# Mutating a minibinder against a STAS domain protein

The target was a STAS domain-containing protein from an Omnitrophica bacterium, possibly just one domain of it. The site was a mostly helical surface with an adjoining loop, mixing nonpolar, polar and charged side chains.

Target sequence: MLFKQNNQSPKKNPTPYLDRMDDFEFVQIVRLKGDIDQTMIPVIQNRIEYNRSQGSKIDKNIIVDYKKVNKIDSATIAFHIVRLKEYQEKGFKIGFINMTEQLRSLLAMFHQCDTFKIYLSEEEAMVALNKPV

Starting binder, 73 residues: MRVRLSSLQQEFLKEVIDWFRENLDSYGFSEEEKAKIKRLFDLYEERKDQGSLSDDEAKAFIDLLLYFFRKIQ

In silico complex, binder last:
């Protein structure tokens, strides 16, 4: 799982942008939190590459939950949406919940695949995405 | 110019370009990669006062973003 938490350094949170990740049979929910600005780009990238080096794979659909996000800047929006396209490339679907109006309008610039969907609720997203691809 | 960018999309482009200006030398981009990023700056500068991009220009901009964010290791 490219976004999972890792406790390699007890003095420093290696994933300060991540509230938690909930793992289900056919989908994972990545719950973001806090003020996520461009300083998080290298932190997120380093975590993705570390997890990949440890054998992590894209093997499920993904739901991204913005409920606890206070602020997120445009560079970080672009970066993580681009990284989520890796799920599309592997044949998996991407769902978004609790997305702000700002994020919805920006998604149109990235709307080149039909696997990016905005759901009204976590329940709706789980019904759609917690099933075999 | 076929597609007008909303104010939100224009702010988005400005913030992404500003990020590259601030970080261009931090990630070990090659001279060829830096030249492509600088062409992204030129596209933004040429179009920011018009507030619009063609569909092809918007796709080219997004494809450059995809390329470079994936290369940040």

All structures and binding effects here were model predictions, and experiments might show otherwise. Each mutant was made from, and compared with, the best design so far, called the baseline. The starting binder had no reliable pose on the target.

## F69L and Q73L

F69L in the binder's helix 3, with Q73L in the terminal loop, was predicted to bind more weakly. It traded an aromatic ring and a polar amide for leucines. Neither design docked convincingly, so the comparison was uncertain.

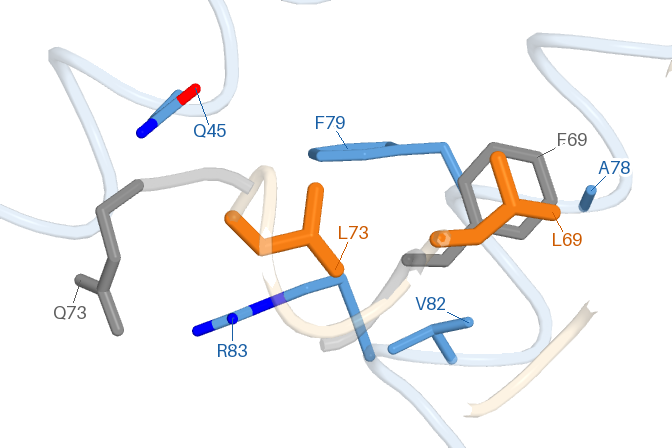
F69L and Q73L near target F79, V82 and R83, with the old binder laid onto the new pose (old side chains gray, new orange, target blue). Here and below, any dashes link polar atoms that lie close in one sampled model; the text counts only contacts that most of the models share.

## E15K

Predicted binding weakened with E15K, a charge reversal in helix 1. The pose remained uncertain, leaving no contacts to explain why.

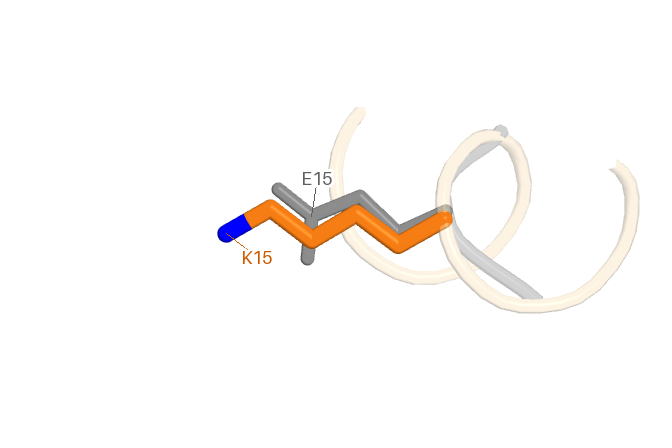
E15K, with the old binder laid onto the new pose and no target residue close enough to draw.

## R70I

R70I, in helix 3, was also predicted to bind more weakly. A long, positive side chain became a branched nonpolar one, but no dependable interface emerged to interpret.

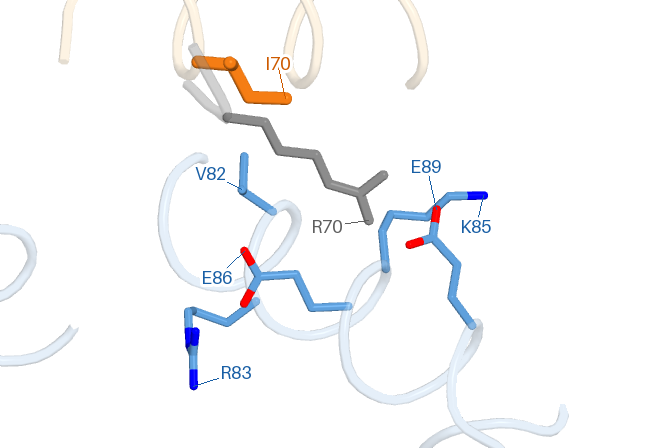
R70I beside target V82, E86 and E89.

## R70H

The R70H mutant was expected to bind more weakly. Histidine is shorter than arginine and mostly neutral, though whether that mattered was unclear without a settled pose.

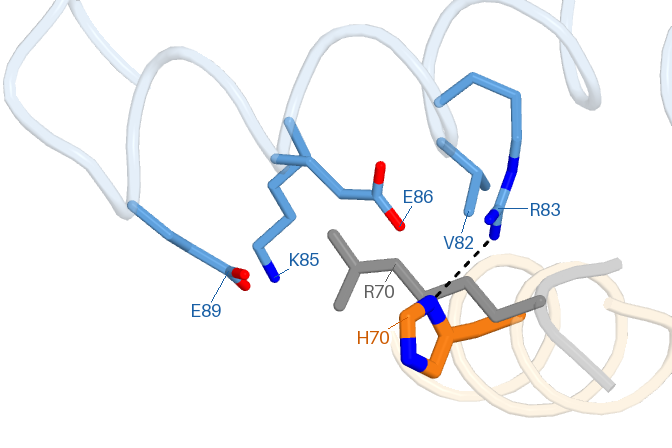
R70H beside target R83, E86 and E89.

## E15W

E15W gave weaker predicted binding. A bulky aromatic in place of the helix 1 glutamate left the docking unresolved, so the starting design remained the baseline.

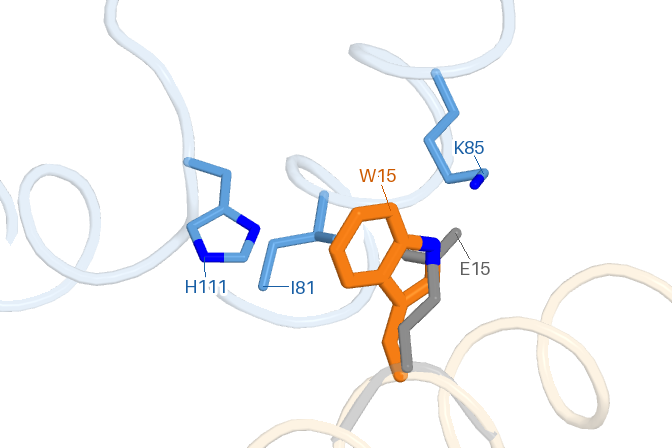
E15W near target I81, K85 and H111, with the old binder laid onto the new pose.

## W19F, L65I, I72V and Q73R

Together, W19F, L65I, I72V and Q73R were predicted to bind more tightly, and became the baseline. A credible pose now appeared. In binder helix 1, the smaller ring of F19 rested against target Q38, I41 and A75, while I65 in helix 3 grazed target A78.

In the binder's terminal loop, V72 met target F79. Binder R73 lay against target Q45 and formed a salt bridge with E86, despite the like charges of target R52 and R83 nearby. Nonpolar fit and charge pairing may both have helped, but no single mutation could be credited.

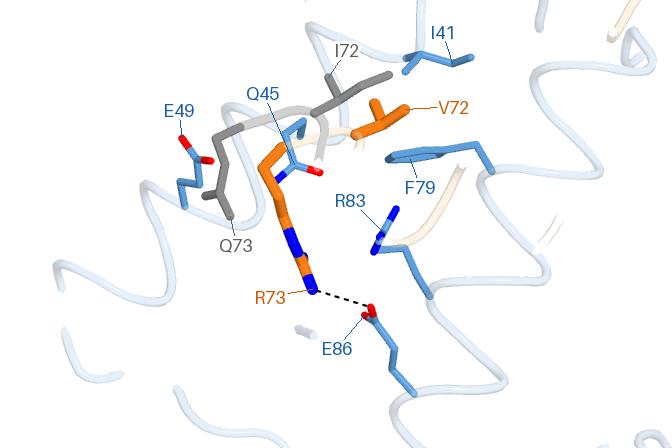
Q73R and I72V with target Q45, F79, R83 and E86.

## S6G and L13R

Combining S6G, in a loop, with L13R, in helix 1, was predicted to bind far more weakly. Binder S6 had only brushed target S105, whereas L13 had leaned on target M109. The mutant had no reliable pose. Putting a charge beside methionine was a plausible cause, though the flexibility of glycine could have contributed.

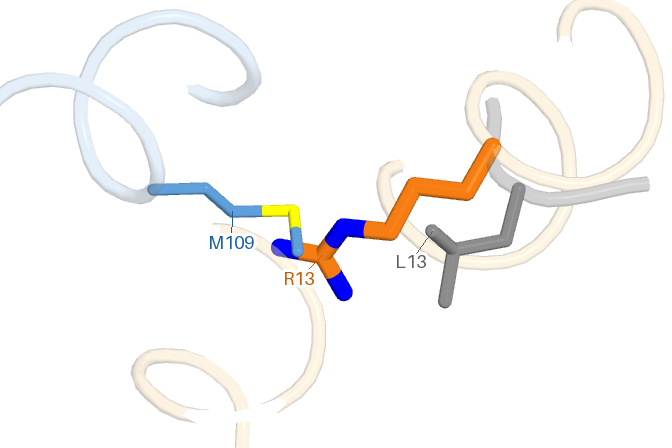
L13R beside target M109, with the mutant laid onto the earlier pose.

## E15A, V16P, A58E and F69L

Predicted binding was far weaker with E15A and V16P in helix 1 plus A58E and F69L in helix 3. Binder E15 had hydrogen-bonded to target S74, which V16 also touched, while A58 had no lasting contact. Binder F69 had covered target A75, A78, F79 and V82.

The pose became unreliable. Alanine cannot make that side-chain hydrogen bond, proline disrupts helices, and leucine offers less surface than phenylalanine, so several causes were possible.

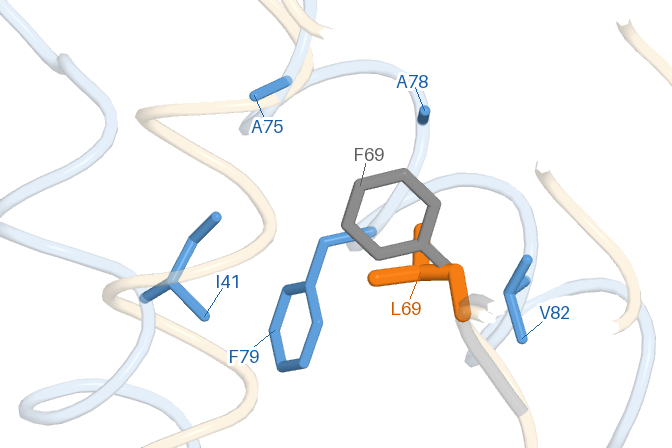
F69L among target A78, F79 and V82, with the mutant laid onto the earlier pose.

## D55T, A58R, F69L and R70N

The helix 3 set D55T, A58R, F69L and R70N was predicted to bind more weakly. Binder D55 and A58 had made no persistent contacts, but R70 had touched target V82 and formed a salt bridge with E89. Neutral asparagine could not replace that charge pair, and the F69 ring was gone too. Either loss may explain why the mutant no longer docked clearly.

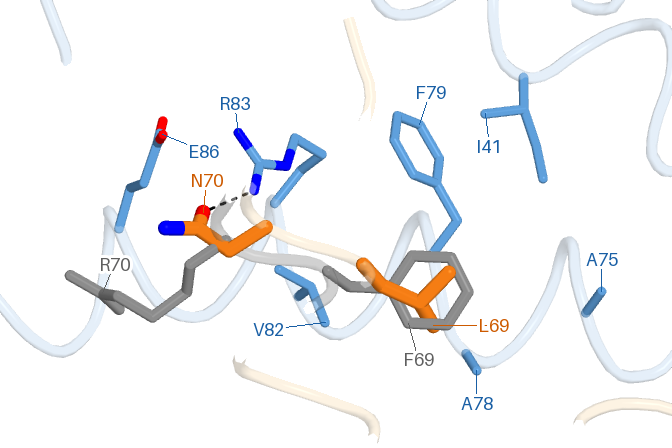
F69L and R70N near target F79, V82 and E86.

## L66F

L66F alone, in helix 3, was predicted to bind far more tightly and became the baseline. The leucine had contacted target V82, K85 and F110; phenylalanine kept these and reached Q112. The broader ring probably filled the space between the target's helix and loop more completely.

Binder K59 also gained contact with target H111, and binder D63 a hydrogen bond to Q112. Binder R70 and V72 lost their contacts with target V82 and F79, respectively, so the gain came with some rearrangement.

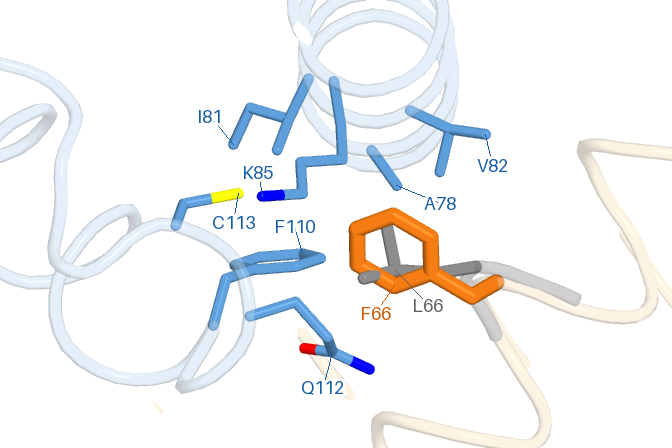
L66F among target V82, K85, F110 and Q112.

## K34L and A58L

With K34L in helix 2 and A58L in helix 3, the design was predicted to bind more tightly, and both were carried forward. Neither original residue had held a target contact. Binder L34 still had none, and L58 just reached target M109.

Elsewhere, binder I65 settled against target A78 and F69 against I41, while L13 left M109. A subtle reseating of the helices may have helped, but the two mutations' contributions could not be separated.

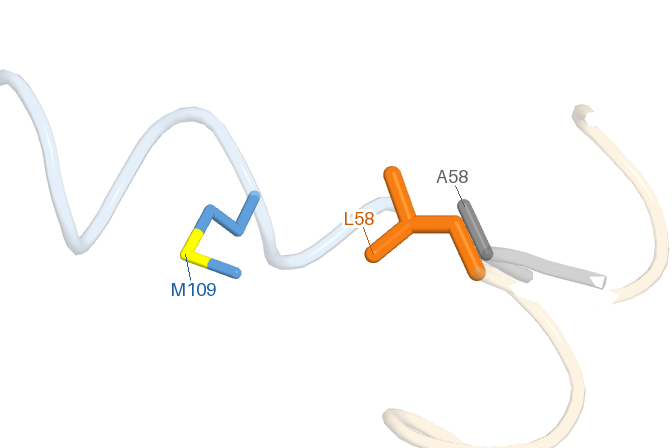
A58L beside target M109.

## F12L, L58F, I65R and F66I

F12L in helix 1, with L58F, I65R and F66I in helix 3, was expected to bind far more weakly. The pose shifted. Binder F12 had spanned target S74, I77, A78, L106, M109 and F110; leucine kept only S74 and L106, adding D73. Binder F58 reached target L106 and M109, but R65 exchanged A78 and F110 for A75, and I66 traded its predecessor's partners for A78 and I81.

Binder E15 also ended up near target D73, a like charge. Losing two interface rings and introducing arginine at a nonpolar contact probably undermined the fit.

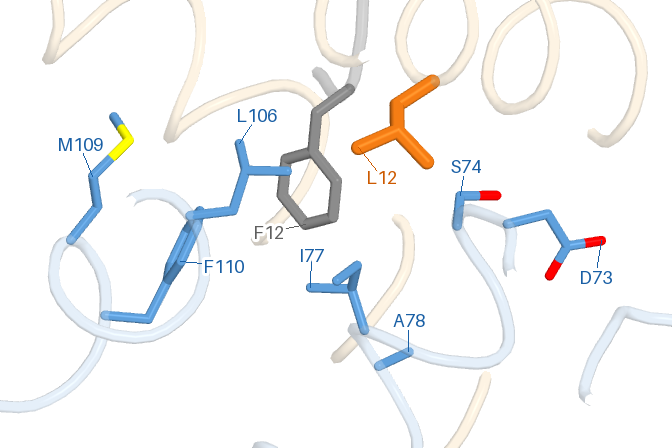
F12L with target D73, S74, L106 and F110.

## D42A and Y67L

D42A in helix 2 and Y67L in helix 3 left predicted binding about the same. Neither position engaged the target before or after, consistent with the tolerance for losing a charge and a ring. The baseline stayed.

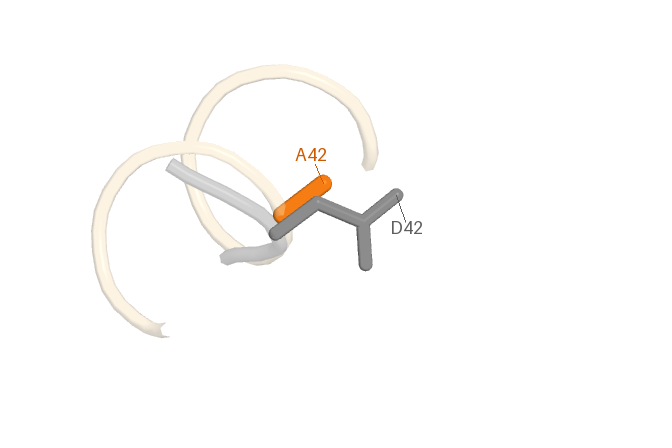
D42A, with no target residue close enough to draw.

## F12Q, F19H, D63W and F66M

Weaker binding was predicted for F12Q and F19H in helix 1 with D63W and F66M in helix 3. Binder Q12 hydrogen-bonded to target S105 and the backbone of Q102 and L106, but lost I77, A78, M109 and F110. Binder H19 gained a hydrogen bond to target Q38 while losing I41.

Binder W63 gave up the hydrogen bond to target Q112, and M66 retained only K85 and F110. The new hydrogen bonds apparently could not offset these losses, perhaps because polar groups must shed water to form them.

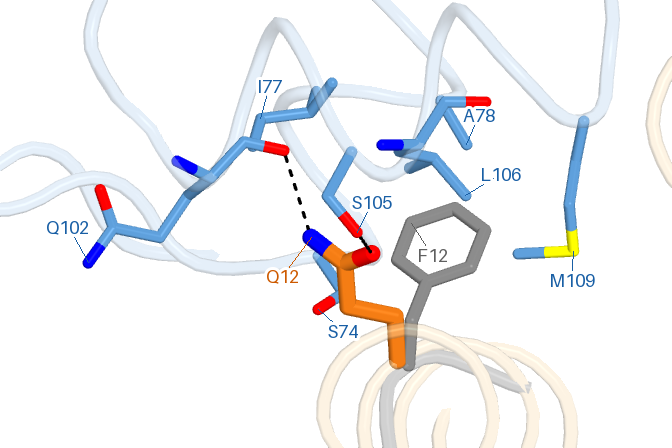
F12Q with target Q102, S105 and L106.

## L40Q

L40Q, in helix 2, was predicted to bind more weakly. Neither side chain held a target contact, yet the interface changed. Binder F12 and I65 lost target A78 and F69 lost I41, although new contacts formed with target M109, A75 and R83. The leucine may have supported the binder's own core, with polar glutamine unsettling the helices that face the target.

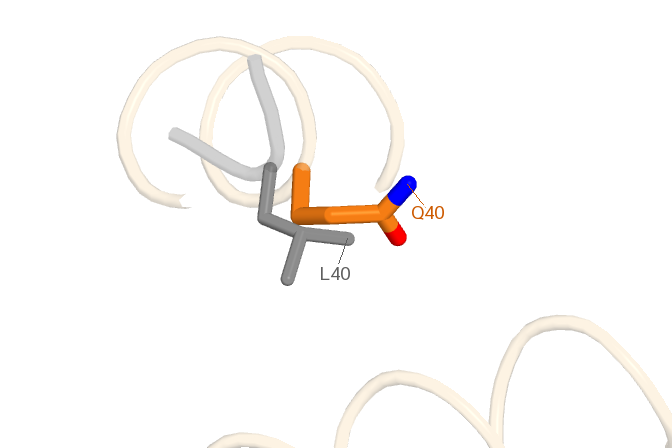
L40Q, with no target residue near enough to appear.

## M1G and Q50S

Predicted binding was essentially unchanged by M1G and Q50S. Both shortened loop side chains that had no stable target contact and gained none. They were not carried forward.

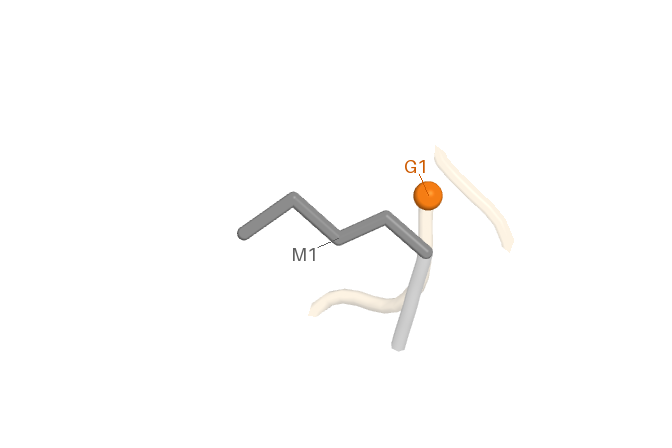
M1G, with no target residue within drawing distance.

## What the target wants from a binder

The best design carried W19F, K34L, A58L, L65I, L66F, I72V and Q73R. It had a confidently modelled interface and was predicted to bind far more tightly than the start.

Final sequence: MRVRLSSLQQEFLKEVIDFFRENLDSYGFSEEELAKIKRLFDLYEERKDQGSLSDDELKAFIDLIFYFFRKVR

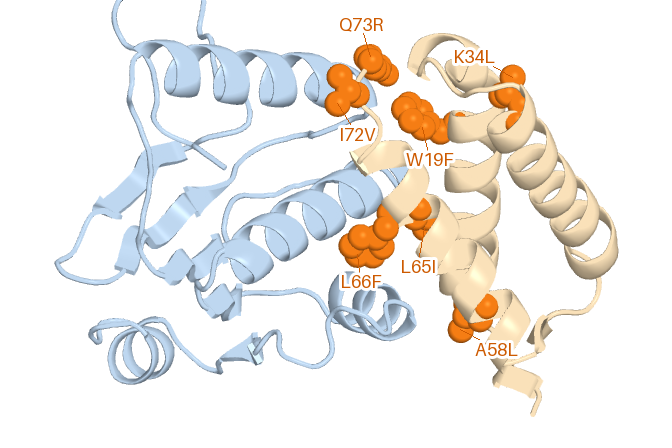
The final complex, with the target pale blue, the binder pale orange and side chains that differ from the start as orange spheres.

The predictions favored a nonpolar face across binder helices 1 and 3, built around phenylalanines. Binder F12 covered the patch around target I77, L106 and F110, F19 met I41 and A75, F66 lay between V82 and F110, and F69 covered A78, F79 and V82. Only F66 was supported by a single mutation; the others changed in groups. Aliphatic L8, V16, I62 and I65 completed the binder's face.

Around it, the favored design used polar side chains with matching partners: binder Q9 with target S105, E15 with S74, D63 with Q112, and positive R70 with E86 and E89. The predictions argued against shrinking the phenylalanines or making them polar, placing charges at nonpolar contacts, putting proline in helix 1, and making binder L40 polar, even though it made no steady contact with the target.